User: Which surface of the target does this 87-residue minibinder cover? The target is Immunity protein 50 from Pedobacter.

Target sequence: MTVFTFKDWVLSVDHESTKFTYTAVENGSAEDCNCNDCLNYIQNRNNIFPEQVKNLFNQLGIDYHKESEVWRMYKENDGTHRYSLIFHFKGSFEGTDCLALLNESQTIKLNPITDFFKIGFTNGNDLTYFKDKNDLVQIEIEINIPWVIENTLESEW

Starting binder: NDEEYKKLLEIIEKFGEELKELKEKDEEEMIEVAKEETFNIIHMIRSSKLDKETKKELFIALAEVLAELGLTELASGLLHFMRHFFR

Backbone model:
Amino acid sequence: MTVFTFKDWVLSVDHESTKFTYTAVENGSAEDCNCNDCLNYIQNRNNIFPEQVKNLFNQLGIDYHKESEVWRMYKENDGTHRYSLIFHFKGSFEGTDCLALLNESQTIKLNPITDFFKIGFTNGNDLTYFKDKNDLVQIEIEINIPWVIENTLESEW
Amino acid sequence: NDEEYKKLLEIIEKFGEELKELKEKDEEEMIEVAKEETFNIIHMIRSSKLDKETKKELFIALAEVLAELGLTELASGLLHFMRHFFR
């Protein structure tokens, strides 16, 4: 187990187990979909992760190309599209649980990294690549990205 | 658990009623509320301790509310999420 700090969180990770799991995954969820929203995500994916998040993912053993889930929710007023992402690592965390206030009709509480990238942690295994579903931290990401494939394919929403 | 299911179903039904009222008064506000609250409700359903079949029922109920109000692209986004969630 490797222990380190990210923002206000203390993260404990089994890096070897996490890296092994992601190495065994062939594609991120977007490649399995082939819808326009996922194609747009694939075209953006190499350019949208902040350097500090790439560094975090390297410390965790996560391949940022291999999201467990990617989902376009809607088009923002500024023309960017709001996407939700899920990743996991084997380990634990101390700090704010991004879903702790959700049950009282609150929004999820994510930490902004940039104007367009927010991240948080919770305990969860939704759509995880990990065969052993115990001791998983679920990474919740919201990101706003431009439409970069053919404009005729862009949703009005 | 039955109580968590009933709570989430009630949230979806109240959401639908709220959107109906907003649609008659200010459709642009209705759309903005729909976008944000749909996202929150999806996270509530996903993070619940209900089994996958019960979660599927709730996602379908939410999609039906959205579709009834003419929010077909938002409903389609939810169906896309469901395909991944239930693989």

Advisor: It covers a stretch of the target's strands around Trp71 and Met73, flanked by the acidic Glu69, Asp126 and Glu140, by Leu102 and Ile108, and by the terminal Trp157. The binder meets this surface mainly with its second and fourth helices. All structures and binding effects here come from computation, not measurement.

User: Starting from that working design, which way does affinity move with tyrosine in place of Arg46?

Advisor: Downward, by prediction. Arg46, in the binder's second helix, lies against the target's Ile86 and forms salt bridges with Asp126 and Glu140. Tyrosine touches Asp126 and hydrogen-bonds to Glu140, but has no charge to pair with either, which probably accounts for the drop.

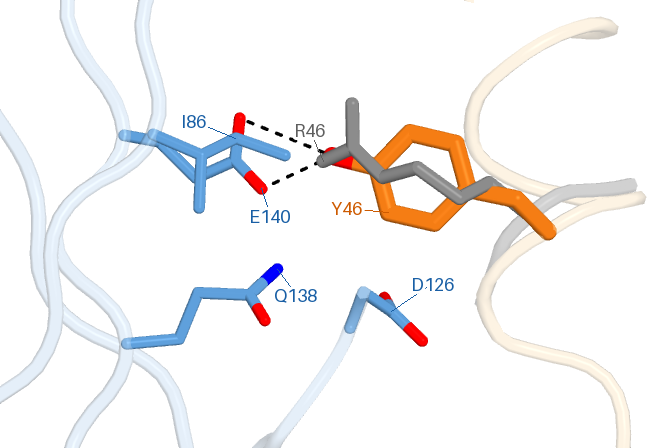
Tyrosine (orange) in place of Arg46 (gray), with the target's Ile86, Asp126 and Glu140 in blue. Throughout, dashed lines are the polar contacts of just the one model drawn; the description keeps to bonds found in a majority of the models.

User: Does lysine in place of Arg46 give stronger binding than the working design?

Advisor: No, predicted binding is about the same. Lysine gives up arginine's contacts but forms a salt bridge with the target's Glu69. Set beside tyrosine, this suggests that a positive charge matters more than which acid it pairs with. Arg46 stays.

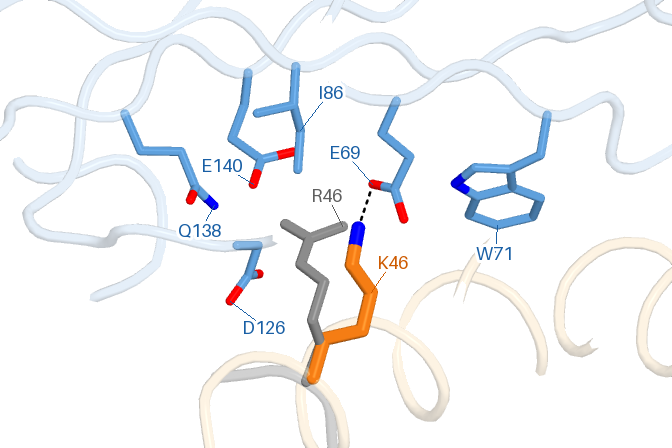
Lysine in place of Arg46, with the target's Glu69, Asp126 and Glu140.

User: Can you tell me how binding shifts, if at all, with leucine in place of Arg87?

Advisor: It is predicted to shift downward. Arg87, the binder's last residue, only grazes the target's Ser29, and leucine makes no lasting contact. So small a change in contacts doesn't explain the loss.

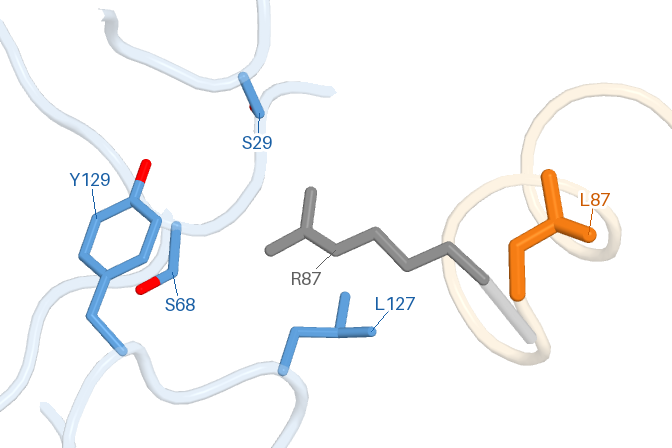
Leucine in place of Arg87, with the target's Ser29, Leu127 and Tyr129.

User: Is the mutant with histidine in place of Arg83 a gain, a loss or neutral?

Advisor: Neutral, as modelled. Arg83, in the binder's fourth helix, brushes the target's Cys33, while histidine has no consistent partner. That light touch seems to contribute little, and the working design is unchanged.

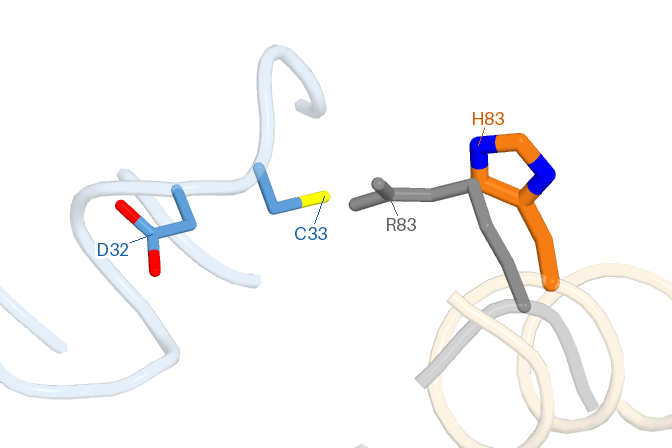
Histidine in place of Arg83, with the target's Asp32 and Cys33.

User: Should I prioritize isoleucine in place of Phe39?

Advisor: There is no particular reason to, since predicted binding holds level. Phe39, in the binder's second helix, spreads across the target's Trp71, Met73, Arg82, Ser84, Ile108 and Glu142. The smaller isoleucine keeps Met73 and Arg82, adds Tyr74 and lets the rest go. Apparently a hydrophobic side chain can serve here without being aromatic. Phe39 remains.

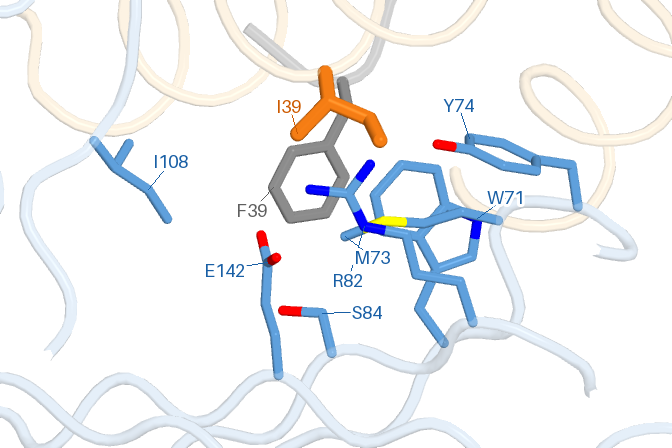
Isoleucine in place of Phe39, with the target's Trp71, Met73, Tyr74 and Arg82.

User: Would leucine in place of Met44 leave the binder binding any differently?

Advisor: Essentially no differently, the predictions say. Met44, also in the second helix, rests on the target's Leu102. Leucine keeps that hydrophobic contact and reaches Asn103 and Gln106 too, while the binder's Arg87 gains a salt bridge with the target's Glu69. The additions bring no clear benefit, so methionine stays.

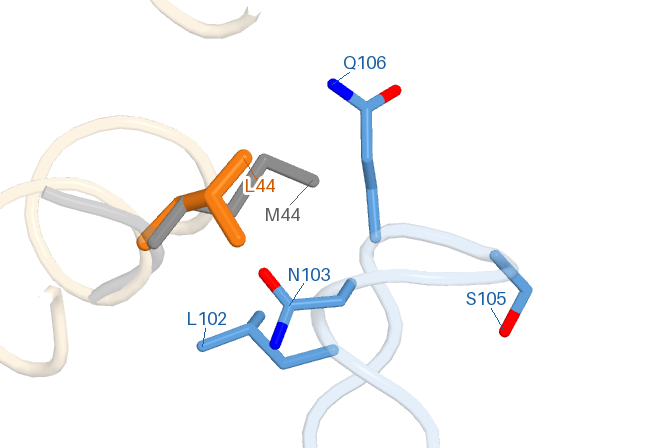
Leucine in place of Met44, with the target's Leu102, Asn103 and Gln106.

User: In which direction does affinity go with aspartate in place of Glu73?

Advisor: Upward, by prediction, and this mutant becomes the working design. Glu73, in the binder's fourth helix, lies against the target's Trp157 and hydrogen-bonds to its backbone. Aspartate instead forms a salt bridge with the target's Arg72, packs against Tyr74 and hydrogen-bonds to the backbone of Lys75. The charge is the same, so the shorter side chain probably positions it better.

The wider interface adjusts too. The binder's Asn40 meets the target's Ile108, and its His80 bonds to the backbone of Arg72, while its Glu36 and Phe39 lose the target's Arg82.

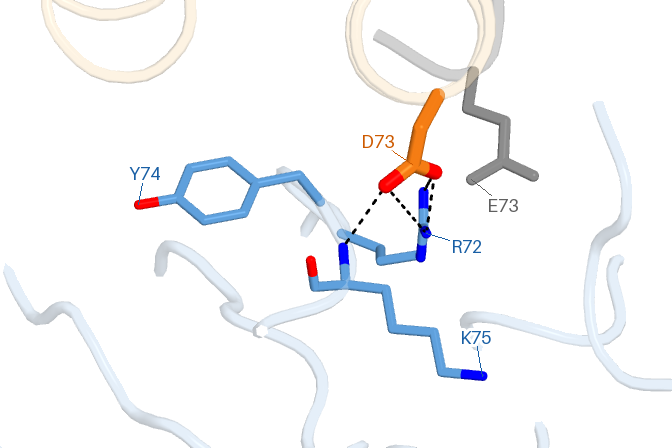
Aspartate in place of Glu73, with the old binder laid onto the new pose and the target's Arg72, Tyr74 and Lys75 shown.

User: Does lysine in place of Phe85 bring about stronger binding than this working design has?

Advisor: No, predicted binding weakens, and Phe85 is kept. At the end of the binder's fourth helix, it only skims the target's Glu69 and Leu127. Lysine forms salt bridges with Glu69 and Asp126, but the binder's Arg46 and His80 lose their packing against the target's Asp126 and Arg72, respectively. Lysine may compete with Arg46 for the acidic patch, or the ring may help support the binder's own fold.

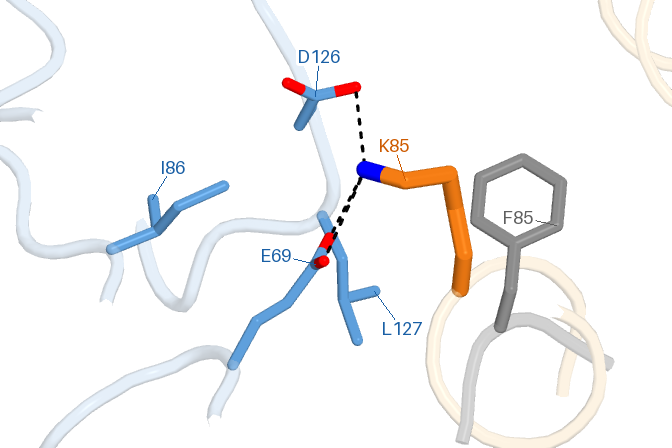
Lysine in place of Phe85, with the target's Glu69, Asp126 and Leu127.

User: Could you tell me whether binding shifts with isoleucine in place of Leu74?

Advisor: It shifts upward in the predictions, so Ile74 joins Asp73 in the working design. Leu74, in the binder's fourth helix, sits against the target's Tyr74, whereas isoleucine only lightly touches Met73 and Tyr74. The contacts don't account for the gain, though the different branching might help the neighbouring residues settle.

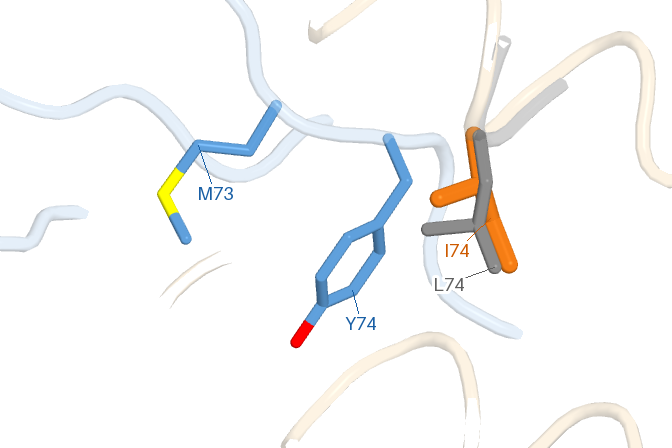
Isoleucine in place of Leu74, with the target's Met73 and Tyr74.

User: How would you label serine in place of Lys7: gain, loss or neutral?

Advisor: Neutral is the computed outcome. Lys7, in the binder's first helix, just reaches the target's Asn103, and serine makes no regular contact. This fringe interaction looks dispensable, and the mutation isn't carried forward.

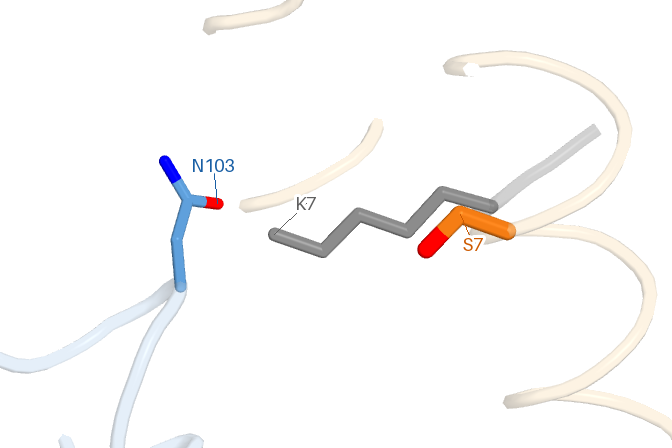
Serine in place of Lys7, with the target's Asn103.

User: When choosing binders to make, should I prioritize glutamine in place of Phe81?

Advisor: Yes, predicted binding rises, and Gln81 enters the working design. Both side chains pack against the target's Trp71 from the binder's fourth helix. The visible difference is at the binder's Arg46, which gains a salt bridge with the target's Glu69 while giving up its bridge with Glu140 and its packing against Asp126. A slimmer, polar neighbour may suit that charged cluster better than a phenyl ring does.

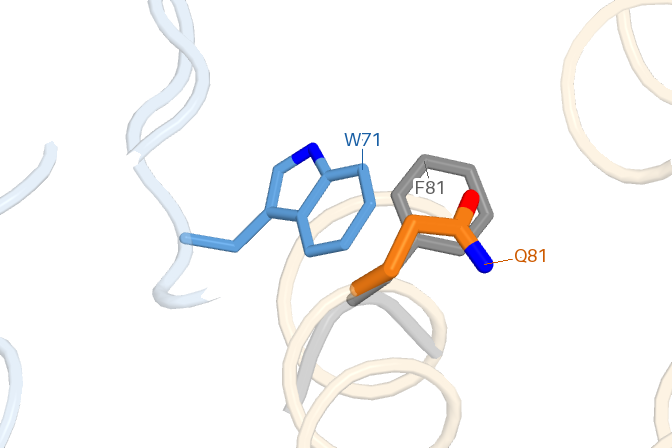
Glutamine in place of Phe81, with the target's Trp71.

User: Would valine in place of Asp73 make the binder bind differently from the working design?

Advisor: Yes, it is predicted to bind far more weakly. Valine keeps aspartate's contact with the target's Trp157 but loses the salt bridge with Arg72, the packing against Tyr74 and the hydrogen bond to the Lys75 backbone. The binder's Ser76 also loses the target's Arg72, and its Arg46 loses Glu69. New contacts elsewhere, such as the binder's Ile74 against Trp157, don't compensate. Together with the glutamate comparison, this suggests that a short, acidic side chain anchors this region. Asp73 stays.

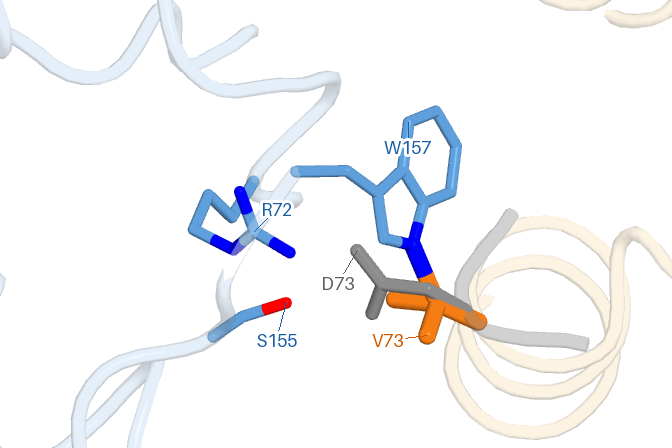
Valine in place of Asp73, with the old binder laid onto the new pose and the target's Arg72, Ser155 and Trp157 shown.

User: Which way does affinity move with lysine in place of Asp2?

Advisor: Nowhere; predicted affinity stays about where it is. Neither side chain holds a contact with the target from this spot at the start of the binder's first helix, which is probably why reversing the charge matters so little. Asp2 is retained.

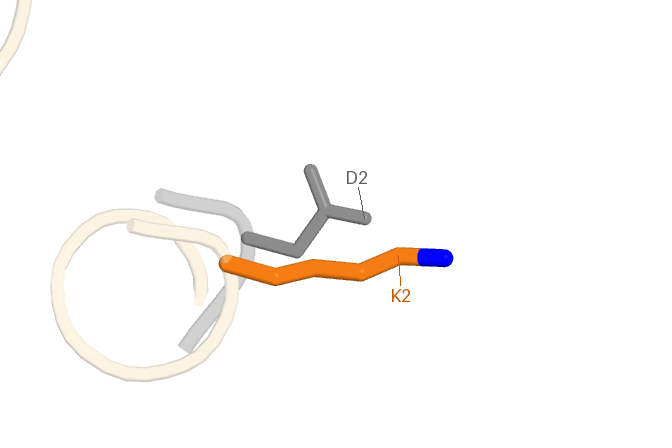
Lysine in place of Asp2, with no target residue near enough to be drawn.

User: Does glycine in place of Ile11 strengthen binding?

Advisor: No, modelled binding roughly matches the working design, which keeps Ile11. This first-helix residue grazes the target's Gln106. With glycine that touch disappears, as does the packing of the binder's Met44 against Gln106, while its Arg87 gains a hydrogen bond to the target's Ser29. Glycine tends to destabilize helices, but no cost shows in the predicted binding.

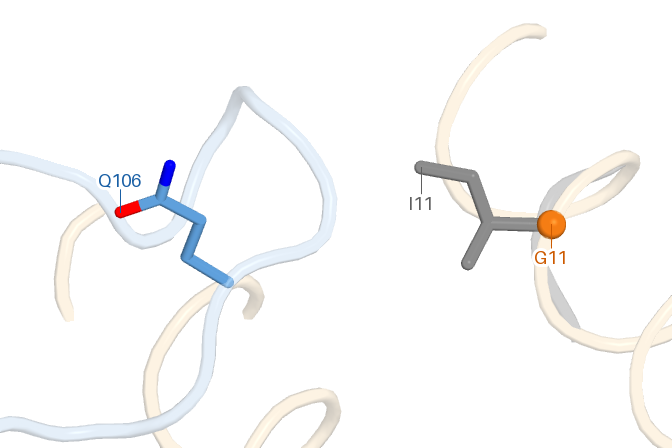
Glycine in place of Ile11, with the target's Gln106.

User: How does binding shift, if at all, with alanine in place of His80?

Advisor: It hardly shifts, by prediction, and His80 stays. From the binder's fourth helix, histidine packs against the target's Cys35 and Trp71 and hydrogen-bonds to the backbone of Arg72. Alanine merely brushes Trp71 and Arg72, and the binder's Ile42 also loses Trp71. The contacts don't explain why so much can go at so little cost.

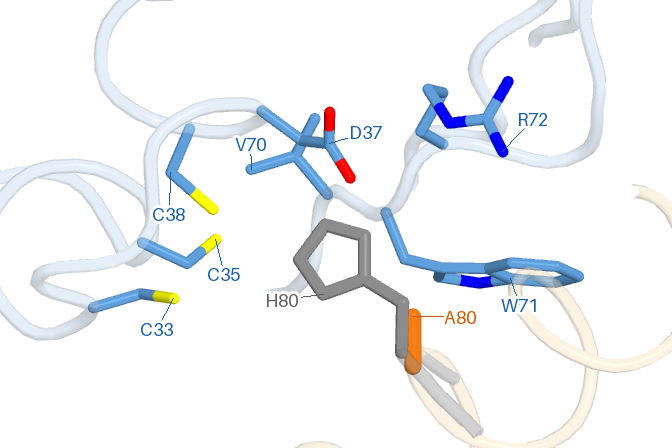
Alanine in place of His80, with the target's Cys35, Trp71 and Arg72.

User: Which design comes out best overall?

Advisor: The one with aspartate in place of Glu73, isoleucine in place of Leu74 and glutamine in place of Phe81, all in the fourth helix. It is predicted to bind far better than the starting binder, and its modelled interface carries high confidence.

Final binder: NDEEYKKLLEIIEKFGEELKELKEKDEEEMIEVAKEETFNIIHMIRSSKLDKETKKELFIALAEVLAELGLTDIASGLLHQMRHFFR

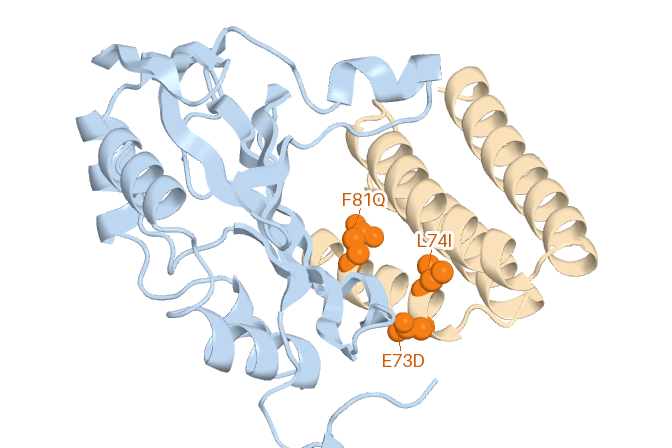
The whole final complex, with the target in pale blue, the binder in pale orange and the side chains that differ from the start as orange spheres.

User: So what does this target want from a binder?

Advisor: Above all, the predictions favor aspartate at binder position 73, pairing with the target's Arg72 and the backbone of Lys75. They also favor a positive charge at 46 facing the target's Glu69 and Asp126, isoleucine over leucine at 74, and glutamine over phenylalanine at 81, against the target's Trp71.

The binder's hydrophobic residues 39, 42 and 44 cover the target's Trp71, Met73 and Leu102, with some freedom of shape at 39 and 44. Binder positions 2, 7, 11, 80 and 83 each tolerate the substitution tried there.

The predictions disfavor valine at 73 most strongly, along with tyrosine at 46, leucine at 87 and lysine at 85, even though that lysine adds salt bridges.